A binder for this site on an ArsR family transcriptional regulator from Hyphomicrobiales has to deal with two kinds of chemistry at once. Methionine, valine and isoleucine side chains lie among acidic and basic ones, and covering the nonpolar surface risks stripping water from the charges beside it.

The target sequence is: MSFASRLEEEARLVILRVLAEQPDLRVNSSMLRDELDALWGINRTRDWLHVQLGWLAEMGAITVQDVATVKIATLTARGLDHVERRIVLPGVKRPSPPEA

The starting binder is a nanobody: QVQLQESGGGLVQPGGSLRLSCAASGFIDPSLFMSWVRQAPGEGREWVSSIRVGGGRTYYDDSVKGRFTIARDNVKNTLYLLMDSLKSDDTAVYYCTTSSGLAGSFDSSDVWGQGTQVTVSS

This is the structural model for those sequences.
């Protein structure tokens, strides 16, 4: 697996986790990009992030709404199930087990 | 429920500057965000910038980074947008909003002001 593929799989997991932490399970893509960079060390363009959101939407893990220049991602039950280790989404890094 | 009132809009030449104000009447929960959203005639709403009420972390759309500065005065309960290097593309009605989370002010549950017109014309 290439570094680029590992980065995409990790970023997809981080996106789902950030969404799961929001009160309304939603994030706009510009704020999400800044969170990925500042808190997770993932420094990529907003266009790259939009590709990842499109991929996650095709897998049914999120829904995406286009609003002017940003996308708004909303976590689905299927995406939350991956974050909570109830299912495995191919192409998304597996979350670590909770520590005791 | 809080009420929001924007002011400070106007007509300015390209390269000019403006400061928008948004006076809030009432308590704003520190877990919320305050945001600027703009809408040009015939266009959809465009998120511009947000600040977390508690802690003051700021966020900007890529189109305004380096040109706009969001700030909040907790004592006056007033949100500001300092706009420098204005371009014709910045022409819009600017709204002040509150929101929960990182979605920025596109939810119908958000509180919105009435807007202030900014016009950048040569």
């Amino acid at each position: 697996m290439s570094f680029a593929s590992r980065l995409e799989e990790e970023a997809r997991l981080v996106i789902l986790r950030v969404l799961a932490e929001q009160p309304d399970l939603r994030v706009n893509s510009s704020m999400l990009r800044d969170e990925l960079d500042a808190l997770w060390g993932i420094n990529r363009t907003r266009d790259w992030l939009h590709v990842q959101l499109g991929w996650l939407a095709e897998m049914g893990a999120i829904t995406v709404q286009d609003v002017a220049t940003v996308k708004i991602a909303t976590l689905t039950a299927r995406g939350l199930d991956h974050v909570e280790r109830r299912i495995v989404l191919p192409g998304v890094k597996r979350p670590s087990p909770p520590e005791a | 429920q809080v009420q929001l009132q924007e002011s400070g809009g106007g007509l300015v030449q390209p390269g000019g500057s403006l400061r928008l104000s948004c006076a809030a009447s009432g308590f704003i929960d520190p877990s919320l965000f305050m945001s600027w959203v703009r809408q040009a005639p015939g266009e959809g709403r465009e998120w511009v910038s947000s600040i977390r009420v508690g802690g003051g972390r700021t966020y900007y759309d890529d189109s305004v980074k380096g040109r706009f500065t969001i700030a909040r005065d907790n004592v006056k309960n007033t949100l500001y947008l300092l706009m420098d290097s204005l371009k014709s593309d910045d022409t819009a009605v600017y709204y002040c909003t509150t929101s929960s989370g990182l979605a920025g002010s596109f939810d119908s549950s958000d509180v919105w002001g009435q807007g202030t017109q900014v016009t950048v014309s040569s």

Every structure and outcome here is computed, and none comes from a binding experiment. Numbering is sequential along each chain, with no antibody scheme, and residues belong to the binder unless marked as the target's. Each variant is compared with its parent, the best design so far.

The Y59F, S100R and L102Y variant is predicted to bind far more weakly than the parent and has no reliable pose. In the parent, CDR3 residue L102 lies against target Q22, V27, M31 and E35, while its backbone pairs with that of target N28. Tyrosine may be too large there, but Y59F also removes the hydroxyl that can bond to target E35, so the cause is unresolved.

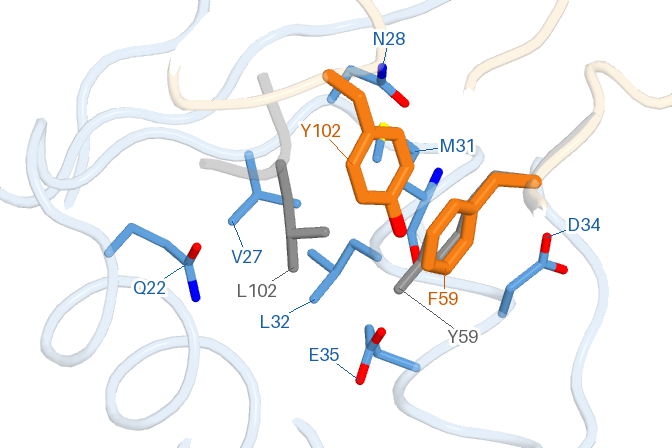
L102Y and Y59F laid onto the parent's pose, with old side chains gray, new ones orange, and target residues including Q22, M31 and E35 blue. Each close-up shows one of several predicted models, with close polar atoms joined by dashes; a bond that most other predictions lack is treated as absent in the text.

Set against the parent, R57K, Y59L and G101A together come out far worse in predicted binding, again without a dependable pose. In CDR2, R57 forms a salt bridge to target E35, and Y59 hydrogen-bonds to the same residue. Lysine keeps the charge with a different geometry and leucine cannot make that bond, so the hold on this acid may suffer.

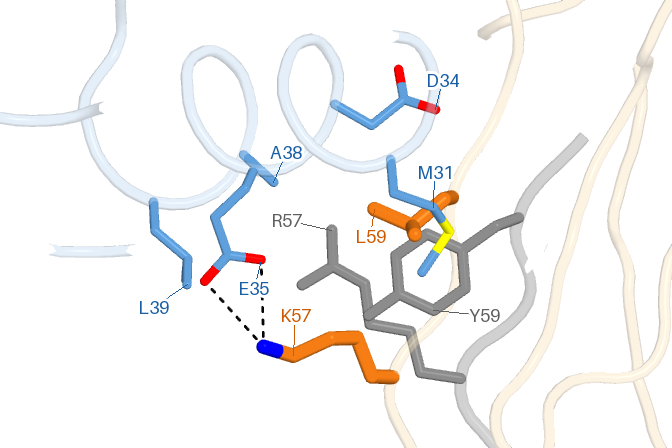
Y59L and R57K near target M31, D34, E35 and A38.

It would seem that Y59V alone leaves predicted affinity far lower. The tyrosine rests on target M31 and bonds to target E35, whereas the valine variant cannot be placed with confidence. In this parent, the interface appears to depend on the longer side chain.

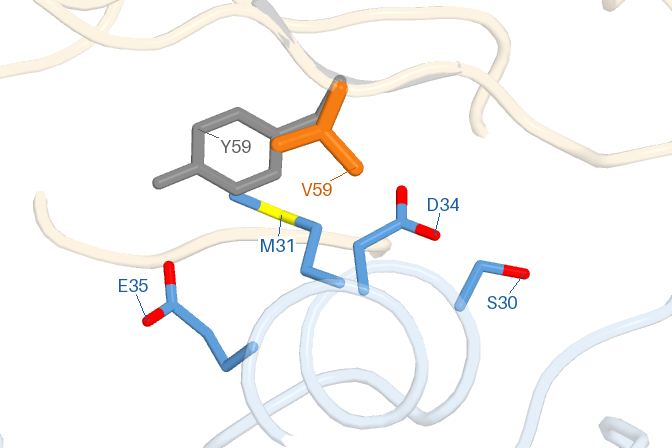
Y59V on the parent's pose, beside target S30, M31, D34 and E35.

Relative to the parent, L32Y seems to favor complex formation in the model, and it is carried forward. Neither residue at this CDR1 position touches the target consistently, so the effect is presumably indirect. Elsewhere, the F106 backbone gains a hydrogen bond to target R26, while D107 loses its salt bridge to that arginine.

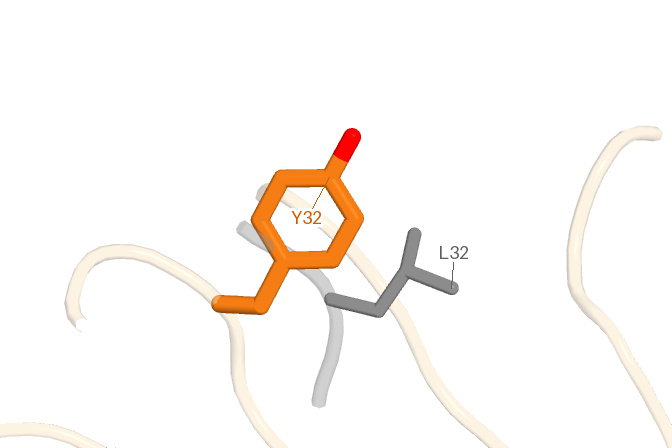
L32Y, with no target residue close enough to be drawn.

The combination of Y59V, F106L and D107S is predicted to be favorable for binding and becomes the parent. V59 gives up the bond to target E35 but fits against target S30, M31 and D34, and R57 gains a salt bridge to target D34. L106 retains only its contact with target I72, while S107 removes a negative charge near target D24. Relief of that repulsion may help, though no mutation is isolated here. The valine that was so costly alone is tolerated in this new setting.

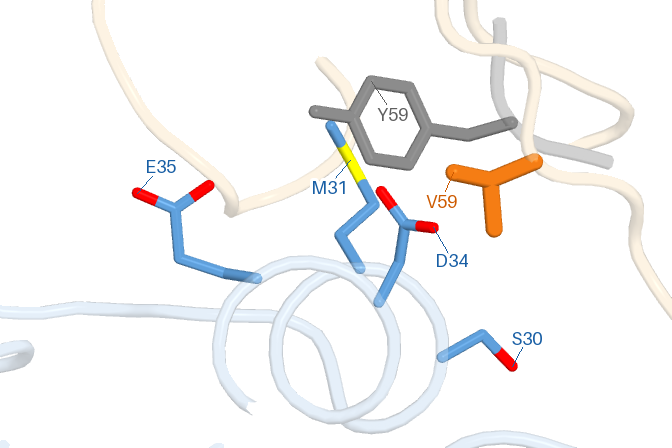
Y59V beside target S30, M31, D34 and E35.

For S50G, V59R and G101Y, the affinity prediction is a steep decline from the parent, with no credible complex. All three original residues lie near target M31, although G101 only grazes it. Arginine and tyrosine may crowd this region, while glycine removes the side chain at position 50.

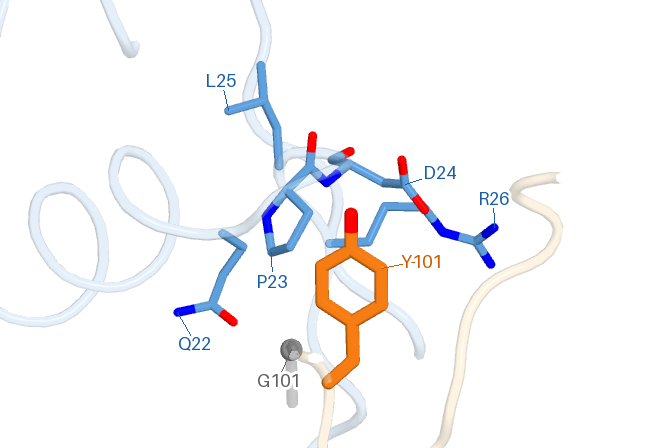
G101Y on the parent's pose, near target Q22, P23 and D24.

The S50R, S100R and S109T variant is a far weaker predicted binder and finds no settled pose. S100 only brushes target P23, and S109 makes no lasting contact. Suspicion therefore falls on position 50, where a long, charged side chain replaces a small one against target M31.

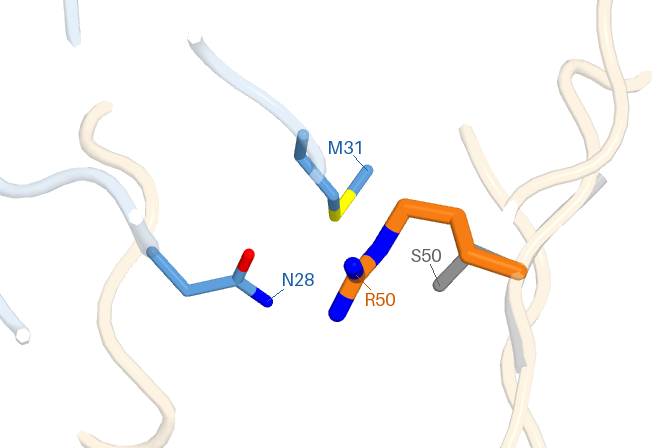
S50R on the parent's pose, near target N28 and M31.

With G101A, G104P and S107P, computed binding is far worse than the parent's, and the placement is uncertain. The original CDR3 residues touch the target only lightly. Replacing glycines and adding prolines restricts the backbone, which may keep the loop from taking its bound shape.

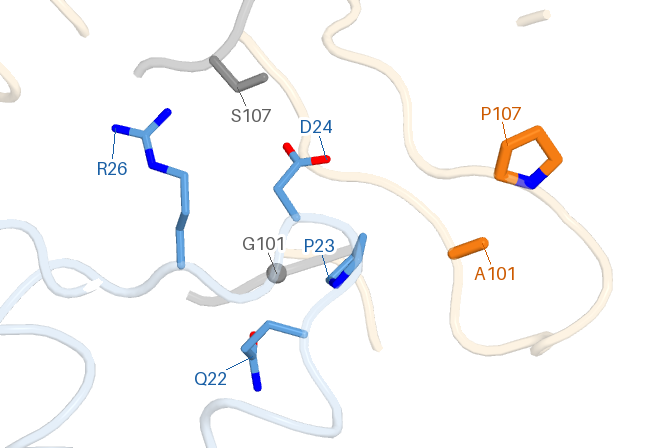
G101A and S107P on the parent's pose, near target Q22, P23, D24 and R26.

S107D would seem to leave modelled affinity far lower, with no trustworthy pose. Serine sits at the edge of target D24 and R26, and aspartate plausibly restores repulsion from the former. Earlier designs dock with D107, so its cost appears to depend on the surrounding sequence.

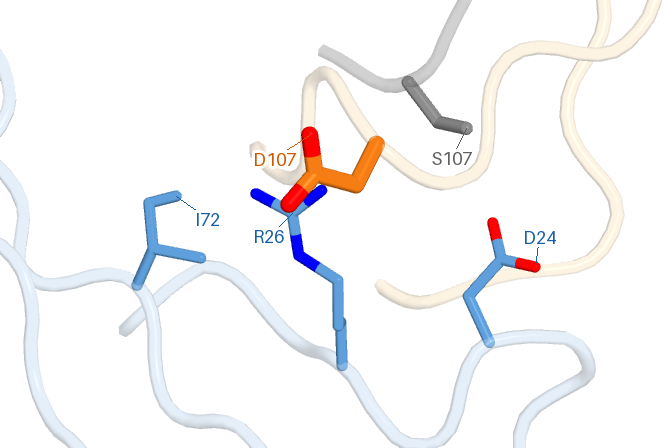
S107D on the parent's pose, near target D24, R26 and I72.

Compared with the parent, V59Y with A103N seems to disfavor the modelled complex. Y59 regains its hydrogen bond to target E35, but R57 loses its salt bridge to target D34 and its contact with target A38. N103 bonds to target D24, giving up alanine's packing against target R26 and its backbone bond to target N28. New polar contacts do not necessarily repay those they displace.

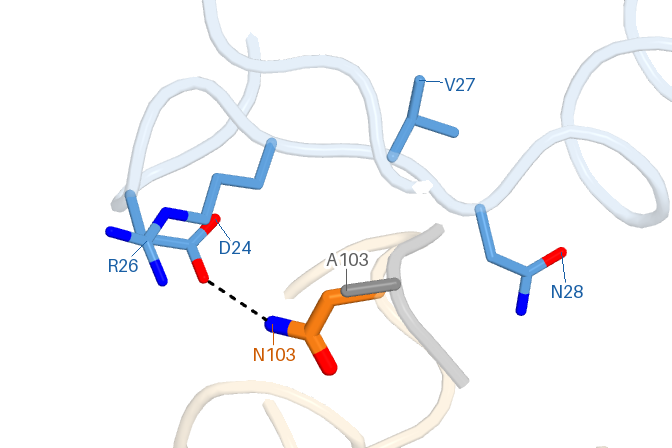
A103N among target D24, R26, V27 and N28.

Together, F33W, L102F and S109T are predicted to be highly unfavorable for binding, and no clear pose emerges. F33 and L102 both lean on target M31 in the parent, so enlarging them at once may overfill the space around it.

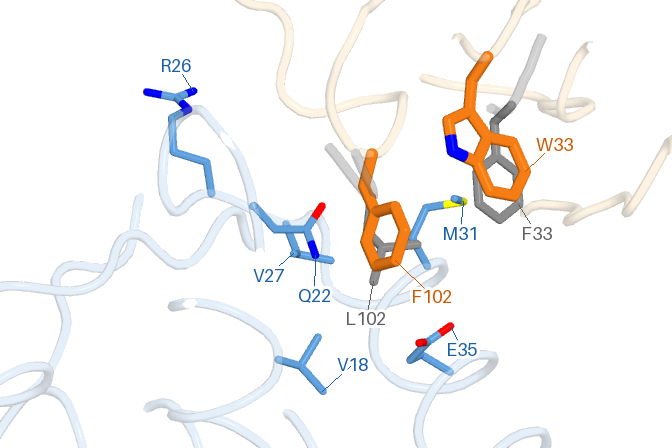
L102F and F33W near target Q22, V27, M31 and E35.

For G104D, computed affinity falls sharply from the parent's, and the binder has no reliable placement. The glycine just reaches target N28 and M31. Aspartate could bury an unpaired charge there or strain the loop, and the contacts cannot distinguish these explanations.

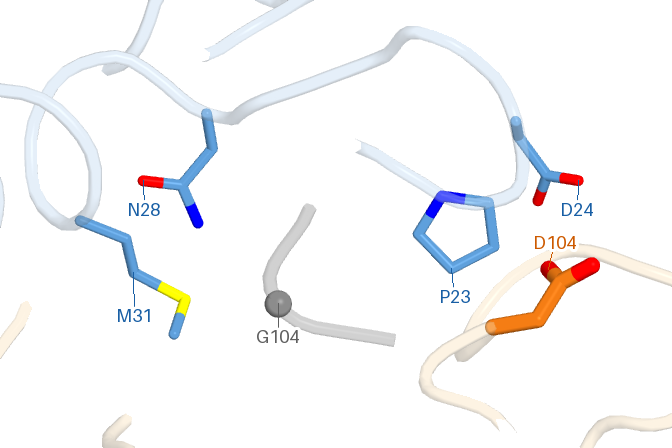
G104D on the parent's pose, near target D24, N28 and M31.

The S50Y and S107A variant is expected to bind far more weakly than the parent and yields no convincing complex. Tyrosine may not fit where S50 meets target M31, while alanine removes a hydroxyl near target D24 and R26. Either could contribute.

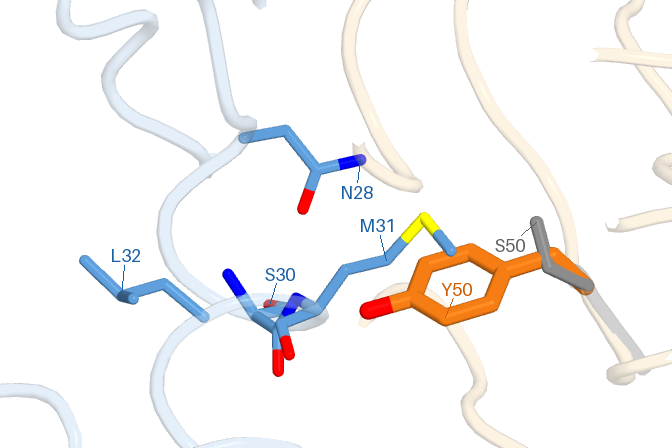
S50Y on the parent's pose, near target N28, S30 and M31.

Against the parent, S50L, S100G and G101P give far worse predicted binding and no well-defined pose. Leucine is a natural partner for a methionine such as target M31, but it needs more room than S50. The other mutations may also reshape CDR3 where it passes target P23.

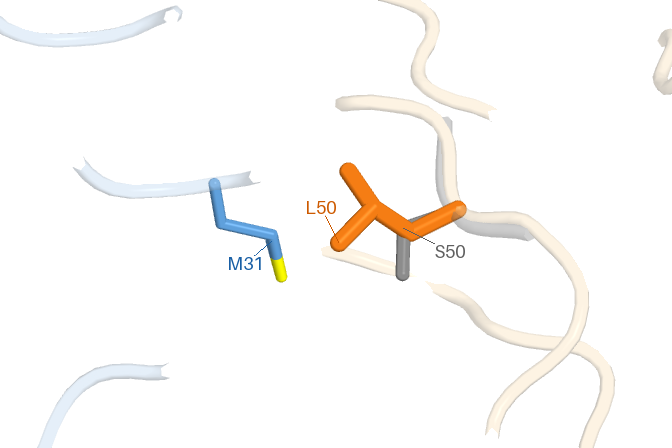
S50L on the parent's pose, beside target M31.

It would seem that V59Y, A103S and S107D leave predicted affinity lower. Once more, Y59 bonds to target E35 while R57 loses its salt bridge to target D34 and its packing against target A38. S103 keeps the backbone bond to target N28 but no longer rests on target R26. The contacts do not clearly explain why this decline is milder than that of S107D alone.

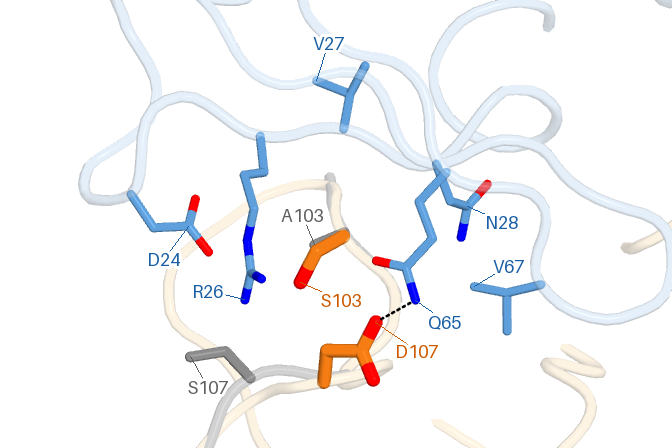
A103S and S107D near target D24, R26 and N28.

Relative to the parent, S100I with A103N seems to strongly disfavor complex formation, leaving the model without a firm pose. A103 lies against target R26, and every variant that makes it polar fares worse, though always alongside other mutations. Isoleucine also adds bulk near target P23.

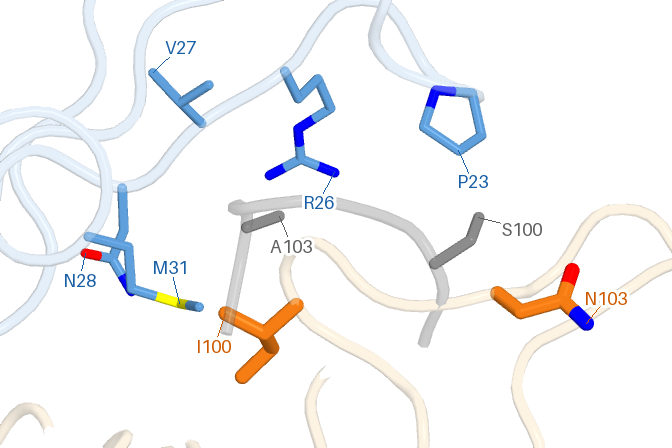
A103N and S100I on the parent's pose, near target P23, R26 and N28.

S105G with L106F is predicted to be highly favorable for binding, and both are carried forward. Leucine reaches only target I72, whereas phenylalanine spans target V67 and I72 and makes a backbone hydrogen bond to target R26. S108 gains hydrogen bonds to target D24, although V59 loses contact with target M31 and A103 loses its bond to target N28. Position 105 has no stable contact before or after, so any contribution from glycine probably comes through loop shape.

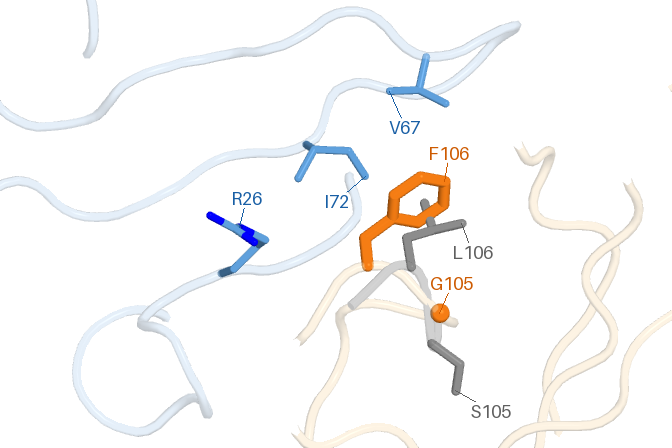
L106F and S105G near target R26, V67 and I72.

The affinity prediction for S50D with F106L is a large decline from the new parent. D50 still meets target M31, but places a charge against a nonpolar side chain. L106 touches target V67 and I72, yet the backbone bond to target R26 disappears, as do the bonds from S108 to target D24. Both charge burial and a shifted loop are plausible costs.

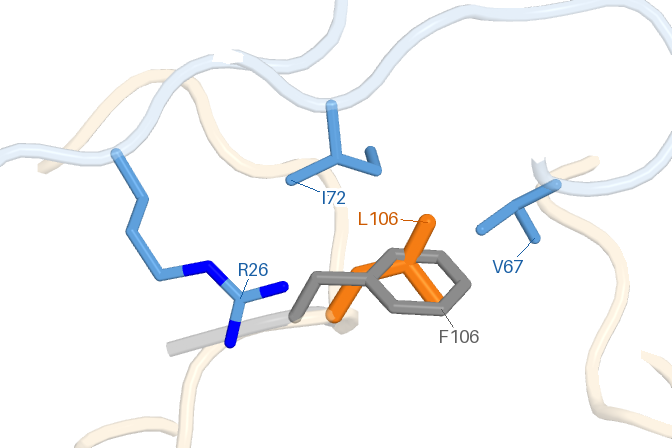
F106L beside target R26, V67 and I72.

The F33Y and V59W variant is a weaker predicted binder than the parent. Y33 stays on target M31, while W59 exchanges valine's contact with target S30 for one with target M31 and hydrogen-bonds to target D34. Meanwhile, W47 loses target M31, and R57 loses its salt bridge to target E35 and its contact with target A38. The large indole may gain its contacts at its neighbors' expense.

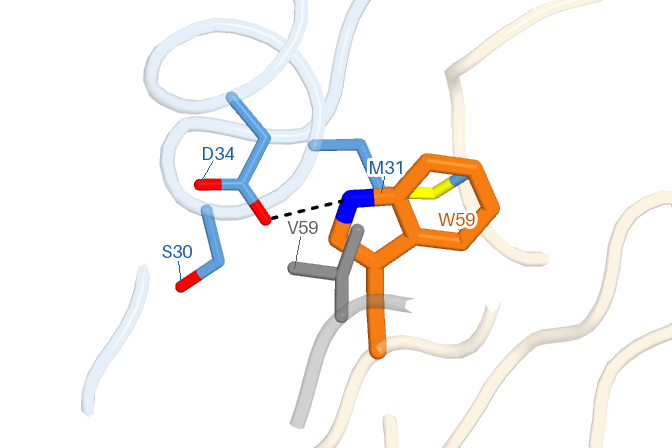
V59W beside target S30, M31 and D34.

The best design overall carries L32Y, Y59V, S105G and D107S. It has a confidently modelled interface and is predicted to bind far better than the start.

Its sequence is: QVQLQESGGGLVQPGGSLRLSCAASGFIDPSYFMSWVRQAPGEGREWVSSIRVGGGRTVYDDSVKGRFTIARDNVKNTLYLLMDSLKSDDTAVYYCTTSSGLAGGFSSSDVWGQGTQVTVSS

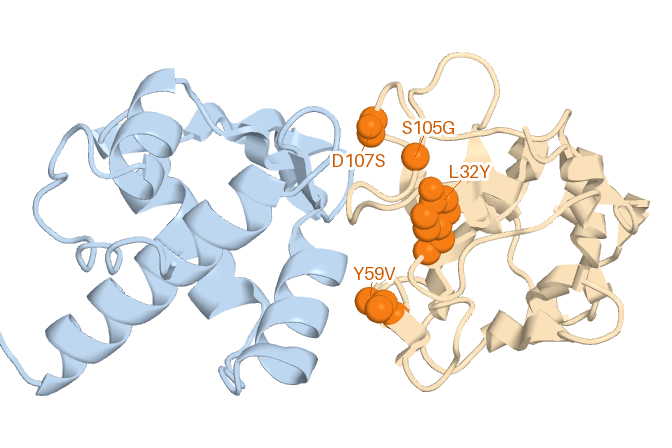
The final complex, with the target pale blue, the binder pale orange and side chains that differ from the start as orange spheres.

The predictions favor a binder that surrounds target M31 with nonpolar F33, W47 and L102 and a small, neutral S50. Along the same target helix, R57 pairs with target D34 and E35, and a compact V59 works once the other retained mutations are present. The framework adds a salt bridge from D62 to target R46.

In CDR3, they favor L102 with its backbone paired to target N28, a small A103 against target R26, and an aromatic F106 across target V67 and I72. Neutral serines at 107 and 108 hydrogen-bond to target D24. Glycines at 101, 104 and 105 may let the loop adopt this shape, and Y32 in CDR1 seems to help indirectly.

The clearest thing to avoid is aspartate at 104 or 107, each predicted to be costly as a single mutation. Bulk or charge at 50, aromatic rings at 102, polar residues at 103 and prolines in CDR3 also look unfavorable, although that evidence comes only from combined mutations.